# Substitutions in a minibinder against ribosome-binding factor A

Target, bacterial ribosome-binding factor A: MSQARASRVADQIQRELALIFQREMKDPRLGLATVSAVEVSSDLQNAKVFMTFLGKDEQEEIDEALEVVRGAAGFLRSQLAKEIRMRSVPSLRFFYDKSIQEGQRMSSLIDEAVSADKKNNS

Starting binder: SVAVEKALEIIAEWGKKISRKISKNARLTLEAGLSEEQVIEYIRSQAEEFAREVDKFLDRVLEKIREAQ

Folding the sequences together gives this model.
Amino acid sequence: MSQARASRVADQIQRELALIFQREMKDPRLGLATVSAVEVSSDLQNAKVFMTFLGKDEQEEIDEALEVVRGAAGFLRSQLAKEIRMRSVPSLRFFYDKSIQEGQRMSSLIDEAVSADKKNNS
Amino acid sequence: SVAVEKALEIIAEWGKKISRKISKNARLTLEAGLSEEQVIEYIRSQAEEFAREVDKFLDRVLEKIREAQ
Repeated sequence: MSQARASRVADQIQRELALIFQREMKDPRLGLATVSAVEVSSDLQNAKVFMTFLGKDEQEEIDEALEVVRGAAGFLRSQLAKEIRMRSVPSLRFFYDKSIQEGQRMSSLIDEAVSADKKNNS
Repeated sequence: SVAVEKALEIIAEWGKKISRKISKNARLTLEAGLSEEQVIEYIRSQAEEFAREVDKFLDRVLEKIREAQ
């Protein structure tokens, strides 16, 4: 299944981008830039790259850092192409990683459990 | 209570996923040549943010318990 290959490519991109950021991206607006996760499309043409920026706590600072990274997307893809043996390296799109906030979505499961319990205790 | 039991299940799975992500990313950060101090700072920052999010989640669980009374 192509899902396994997309996952392997995603892991490889994450590893290589971590090295490239350390070697090539010296802009102080980035703080400590970390590639938190990579998701590669099943056709292997697009990669979503999720970032965190240690030392950047305000939204304006995060937006600025993300814009620096996005402005370098072509350069980063070019650097990635030197390291990955693929005929076509995925195009890169960069996002801030909000996965820690994912638990907020799970509160609806509490609603369901509470509703069920309330009906049983009428 | 059912709400507390469900909250514990959610926190356990959520914490497991976050811990795995933090561990993988910390390892990659160290392999990329960042200092041990920077790796520890990354871990601490993520752990502190996760703790704040759990606190918010627990506040919501308490609200739902009070509304059911």

All structures and binding outcomes described here are computed rather than measured.

## Methionine in place of Lys6

Benchmarked against the reference (the best design so far, here the starting binder), the Met6 variant ranks about equally for predicted binding. In the binder's first helix, Lys6 lies against target Ile110 and Ala113; methionine keeps Ile110 and trades Ala113 for Leu109. Either long side chain seems adequate for this nonpolar patch, and lysine stays.

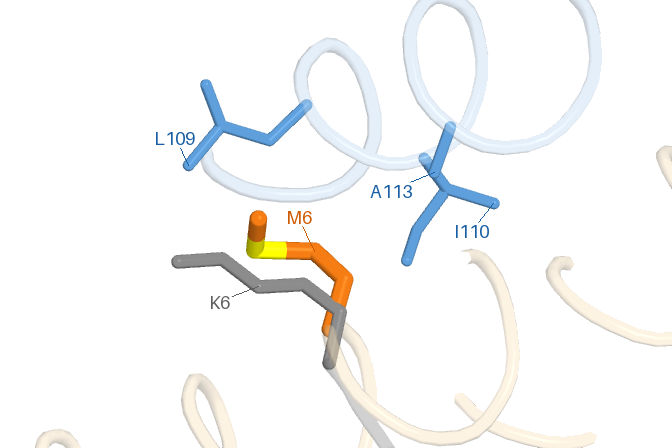
Methionine (orange) in place of Lys6 (gray), with target Leu109, Ile110 and Ala113 (blue). These views use one predicted model apiece and draw its polar contacts as dashes; only those that persist from model to model count as bonds in the text.

## Arginine in place of Glu53

If Arg53 is introduced, binding is predicted to go down. Glu53, in the binder's second helix, contacts target Ile100 and Gln101 and hydrogen-bonds to Gln104. Arginine cannot be placed reliably, so disruption of these contacts by a longer, oppositely charged side chain is only an inference.

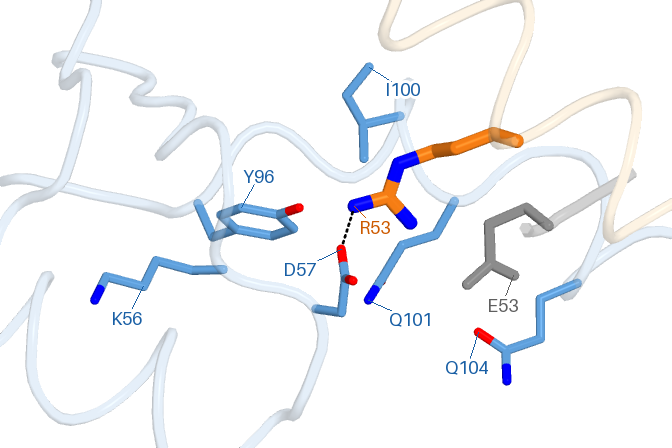
Arginine in place of Glu53, with target Ile100, Gln101 and Gln104.

## Tyrosine in place of Leu34

The binder bearing Tyr34 is predicted to stick far better than the reference, and replaces it. From the loop between the helices, tyrosine meets target Gln22 and Leu32, as leucine does. Binder Gln38 gains contact with target Leu32, while binder Trp14 loses target Gly103. The broad ring may cover this partly polar patch more fully, though the contacts hardly explain so large a gain.

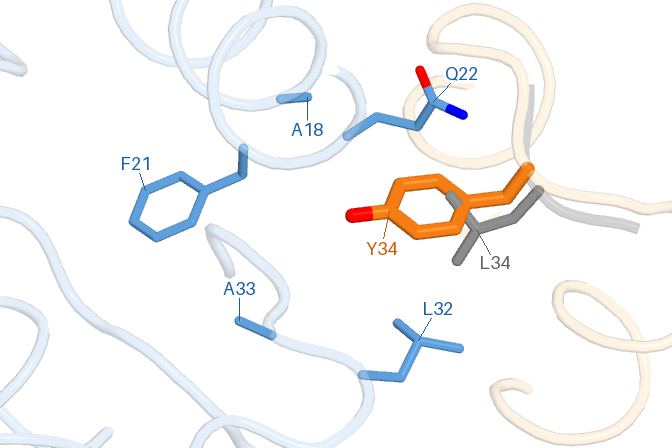
Tyrosine in place of Leu34, with target Gln22 and Leu32.

## Glutamine in place of Gly33, phenylalanine in place of Gln38, isoleucine in place of Gln46

Against the target, this variant is predicted to perform far worse than the reference. Beforehand, the loop's Gly33 grazes target Gln22, while Gln38 and Gln46 rest on target Leu32 and Ile100, respectively. None of the replacements can be positioned with confidence. The loop may need glycine's flexibility, but no substitution is isolated.

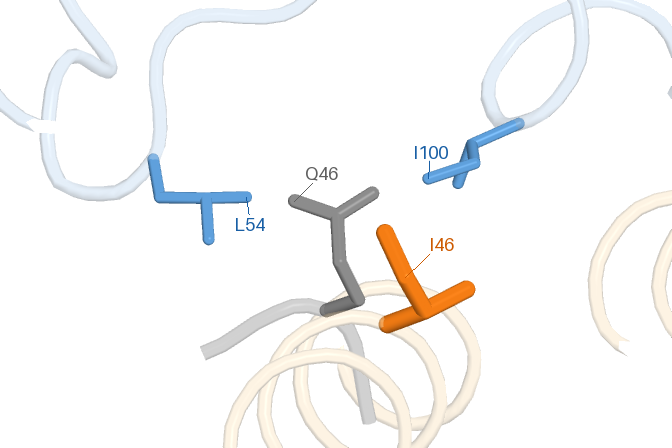
Isoleucine in place of Gln46, with target Leu54 and Ile100.

## Arginine in place of Val2, isoleucine in place of Lys21, arginine in place of Glu49

Compared with the reference, this variant ranks far lower for predicted binding. Ile21 forfeits lysine's salt bridge to target Asp97 and hydrogen bond to Ser99. Arg2 shifts from target Ala113 toward Ala116, and Arg49 hydrogen-bonds to target Tyr96 instead of Gln101. Leaving the aspartate without its partner is a plausible cause, though the other substitutions may contribute.

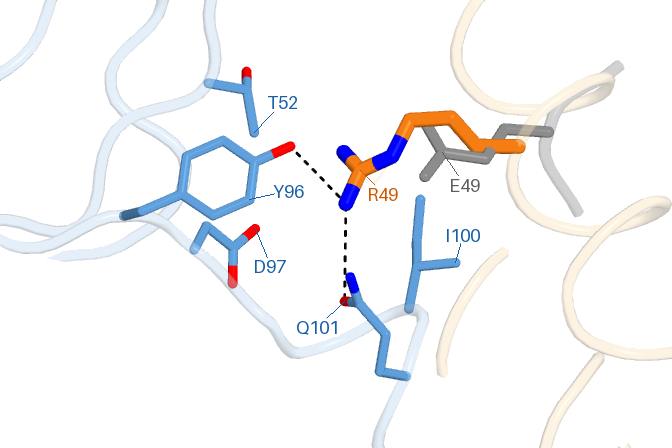
Arginine in place of Glu49, with target Tyr96, Ile100 and Gln101.

## Tyrosine in place of Val2, glycine in place of Ala26, glutamine in place of Thr29

If these substitutions are applied, binding is expected to go up, and all three enter the reference. Tyr2 keeps valine's contacts with target Ala113 and Asp117 and adds Ala116, while the binder's N-terminal residues gain hydrogen bonds to target Asp117. Gln29 hydrogen-bonds to target Thr34, which the shorter threonine scarcely reaches. Position 26 has no steady contact either way. The new hydrogen bonds may account for the gain.

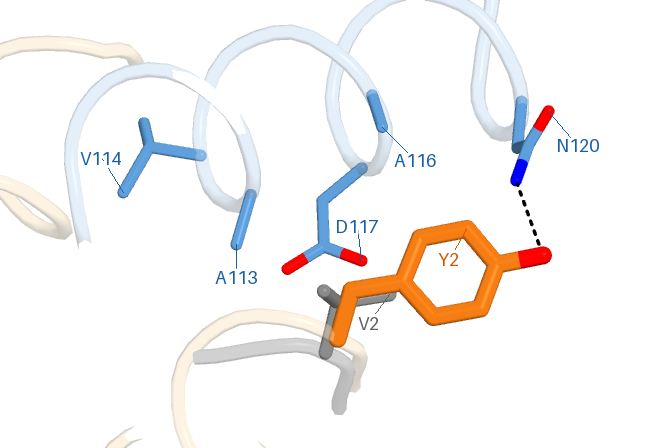
Tyrosine in place of Val2, with target Ala113, Ala116 and Asp117.

## Asparagine in place of Lys24, tyrosine in place of Gly33, glutamine in place of Ile65

The binder bearing these substitutions is predicted to hold less well than the reference. Short, neutral Asn24 loses lysine's salt bridge to target Asp11 and hydrogen bond to Gln14. Tyr33 reaches target Leu19, and Gln65 gives up a marginal contact with target Val114. The added packing apparently fails to offset the polar losses.

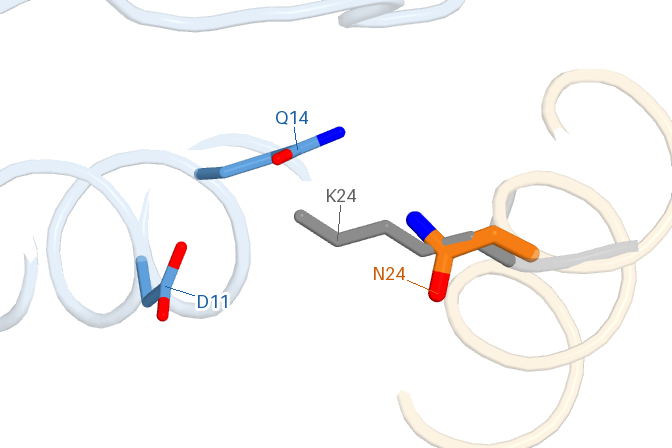
Asparagine in place of Lys24, with target Asp11 and Gln14.

## Glutamine in place of Lys21, methionine in place of Tyr34, phenylalanine in place of Glu49

In the predictions, this variant performs far worse than the reference. It removes the charge that pairs with target Asp97, the tyrosine that now hydrogen-bonds to the backbone of target Gln22, and the glutamate bonded to target Gln101. Any of these losses could matter, and the placement of the new side chains is uncertain.

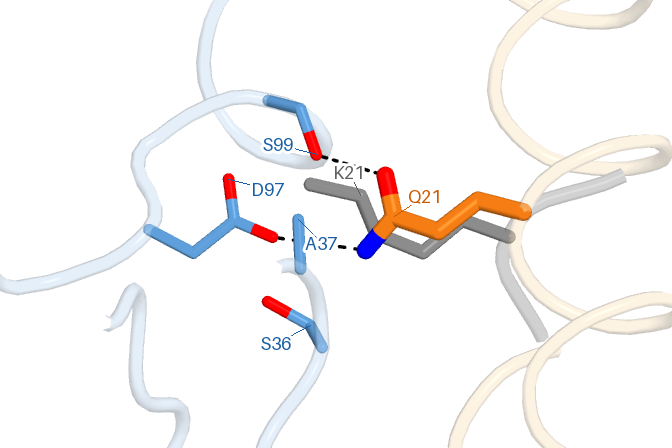
Glutamine in place of Lys21, with target Asp97 and Ser99.

## Leucine in place of Ile10

Set beside the reference, the Leu10 variant ranks about level for computed binding and is not kept. Both isomers nestle against target Met106 and Leu109, and leucine also reaches Ile110. This hydrophobic surface seems indifferent to where the side chain branches.

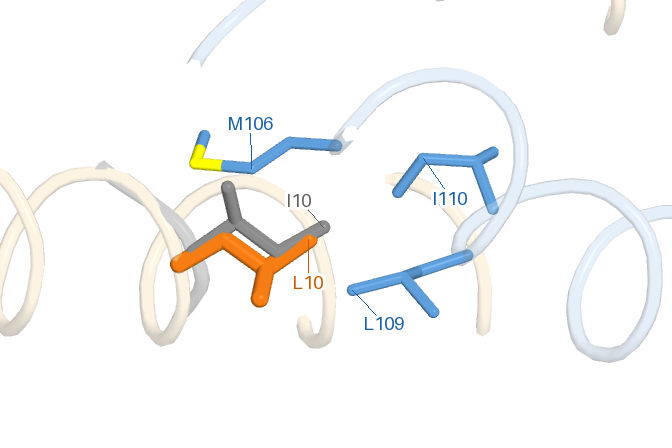
Leucine in place of Ile10, with target Met106, Leu109 and Ile110.

## Valine in place of Ala3, glycine in place of Ala32, glutamate in place of Gln38

With these substitutions, predicted binding falls steeply. Val3 adds contact with target Ala113 but loses the backbone hydrogen bond to Asp117. Gly32 lacks the methyl group that sits against target Ala18 and Leu19, and Glu38 keeps glutamine's contact with target Leu32 but brings a charge to that nonpolar residue. Each is a possible liability.

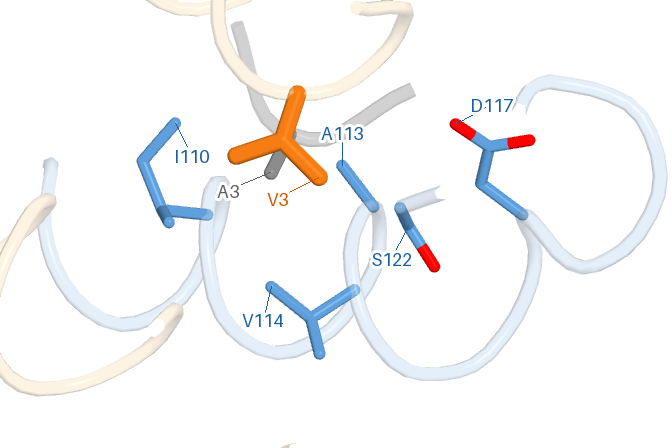
Valine in place of Ala3, with target Ala113, Val114 and Asp117.

## Lysine in place of Glu49

The binder bearing Lys49 is expected to stick about as well as the reference, which stands. Lysine preserves the contact with target Ile100 but drops the hydrogen bond to Gln101, suggesting that neither that bond nor the negative charge is essential.

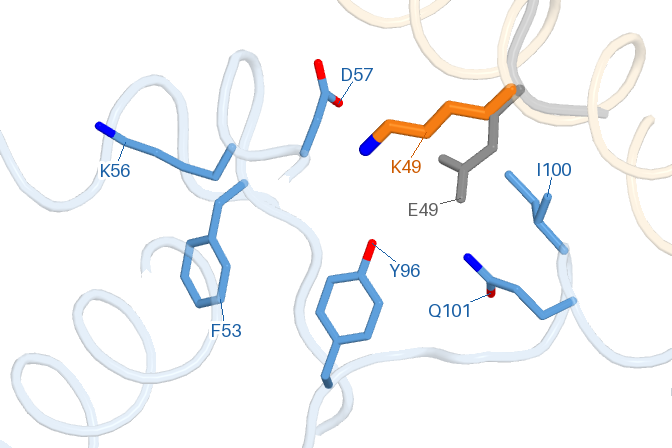
Lysine in place of Glu49, with target Ile100 and Gln101.

## Alanine in place of Asn25, asparagine in place of Arg44

This variant is predicted to outperform the reference, and both substitutions are carried forward. Asn25 hydrogen-bonds to target Gln14 and Ser36, whereas alanine only brushes that surface; position 44 has no lasting contact before or after. Binder Lys21 and Lys24 gain packing against target Ser36 and Gln14, respectively. A smaller residue may let these neighbours settle, although an indirect effect of Asn44 cannot be excluded.

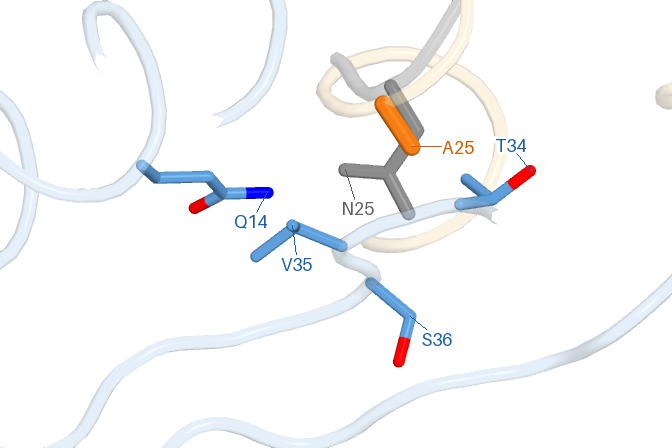
Alanine in place of Asn25, with target Gln14, Thr34, Val35 and Ser36.

## Arginine in place of Glu31, lysine in place of Glu49

Benchmarked against the reference, this variant ranks about equally for predicted binding and is set aside. Arg31 loses glutamate's salt bridge to target Arg15, while Lys49 exchanges the hydrogen bond to target Gln101 for a salt bridge to Asp57. The effects may cancel, or both may be small.

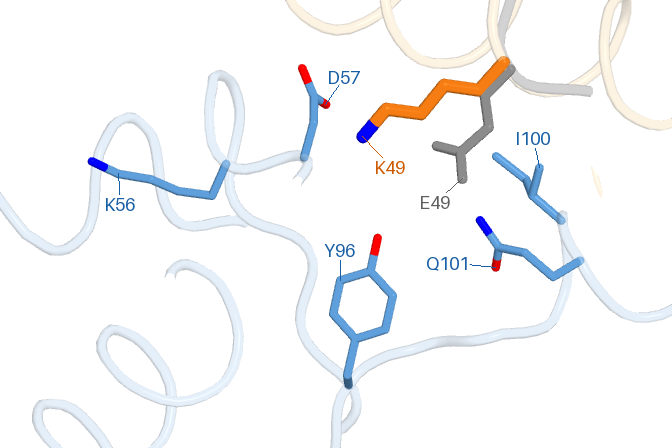
Lysine in place of Glu49, with target Asp57, Ile100 and Gln101.

## Isoleucine in place of Ala7, isoleucine in place of Ala25, arginine in place of Lys64

If these substitutions are made, binding is predicted to drop sharply. Position 7 stays marginal, Ile25 presses against target Ser36, and Arg64 retains the salt bridge to target Asp111 while shifting from Ser107 to Val114. Binder Tyr2 loses its backbone hydrogen bond to target Asp117, and binder Ala3 loses its packing. The added bulk may lever the N-terminus away.

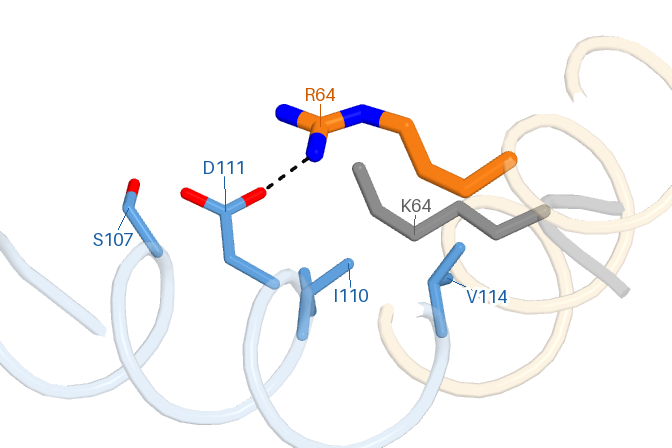
Arginine in place of Lys64, with target Ser107, Asp111 and Val114.

## Phenylalanine in place of Ile18, leucine in place of Gln38, histidine in place of Lys64

The binder carrying these substitutions is predicted to stick less well than the reference. Phe18 keeps target Ile100 but loses Ser99, and Leu38 largely withdraws from target Leu32. His64, shorter than lysine and mostly uncharged, offers target Asp111 a hydrogen bond instead of a salt bridge. Weaker charge pairing and looser packing may both contribute.

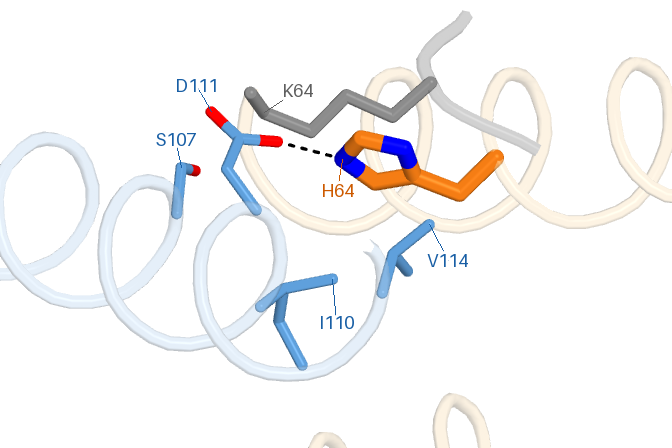
Histidine in place of Lys64, with target Ile110, Asp111 and Val114.

## Valine in place of Ile11

The Val11 variant is predicted to perform on par with the reference and is not adopted. Neither residue steadily touches the target, which probably explains the tolerance, although binder Tyr34 loses contact with target Leu32.

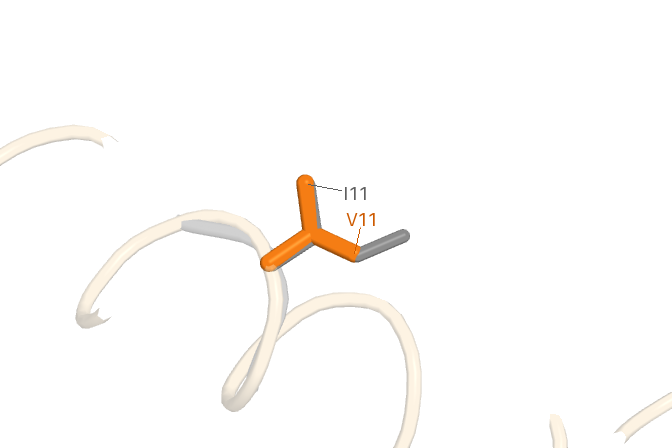
Valine in place of Ile11, with no target residue near enough to draw.

## Leucine in place of Lys6

Relative to the reference, the Leu6 variant ranks about the same for modelled binding, so lysine remains. Leucine keeps target Ile110 and adds Leu109, while binder Ile10 loses target Ile110. As with methionine, greater hydrophobicity here brings no evident benefit.

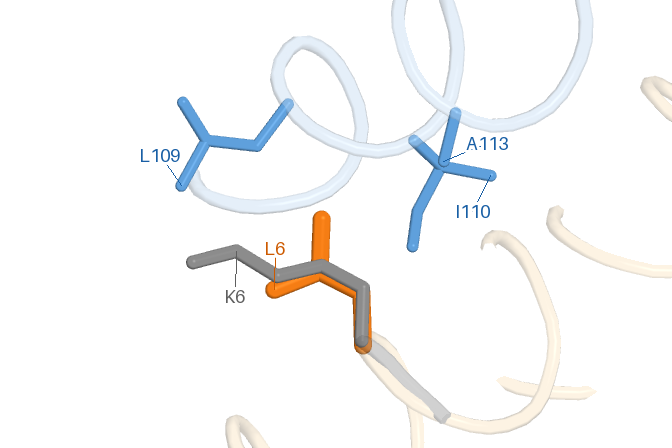
Leucine in place of Lys6, with target Leu109, Ile110 and Ala113.

## Alanine in place of Tyr2, leucine in place of Glu41

If Ala2 and Leu41 are introduced, binding is expected to stay roughly flat, and neither is kept. Ala2 loses packing against target Ala116 and Asp117 but retains Ala113 and the backbone hydrogen bond to Asp117. Leu41 only skims target Leu54, where glutamate rests. At position 2, the backbone may therefore matter more than the ring.

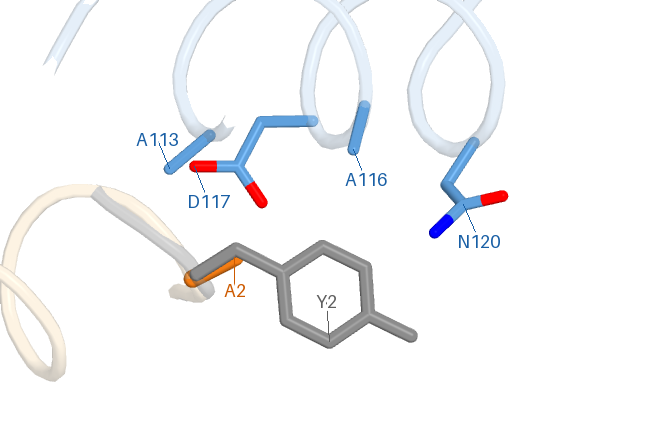
Alanine in place of Tyr2, with target Ala113, Ala116 and Asp117.

## The final design and what the predictions favor

The best design overall: SYAVEKALEIIAEWGKKISRKISKAGRLQLEAGYSEEQVIEYINSQAEEFAREVDKFLDRVLEKIREAQ

It carries Tyr2, Ala25, Gly26, Gln29, Tyr34 and Asn44, has a confidently modelled interface, and is predicted to bind far better than the starting binder.

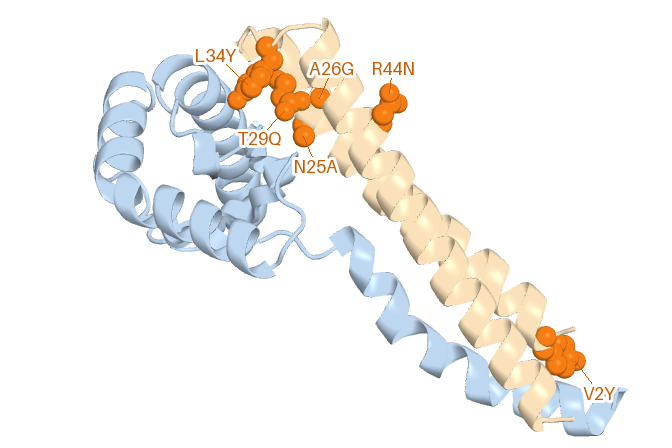
The final complex, with the target pale blue, the binder pale orange and side chains that differ from the start as orange spheres.

The predictions most clearly favor tyrosine at binder position 34, against target Gln22 and Leu32; it is the only substitution shown to help on its own. Along the target helix bearing Met106, Leu109 and Ile110, binder Ile10, Phe57 and Val61 supply hydrophobic cover, although the latter two are untested.

The favored designs also pair binder Lys21, Lys24 and Lys64 with target Asp97, Asp11 and Asp111, respectively. They hold the binder's N-terminal backbone against target Asp117, offer target Thr34 a hydrogen bond from Gln29, and use alanine at the close-fitting positions 3, 25 and 32. These preferences are inferred from combined substitutions and are correspondingly less certain.

Binder positions 6, 10 and 11 tolerate the replacements tried, as position 49 tolerates lysine. The predictions disfavor arginine in place of Glu53, and combinations that replace the salt-bridging lysines, disturb Gly33 and Gln38, or loosen the N-terminus from the target.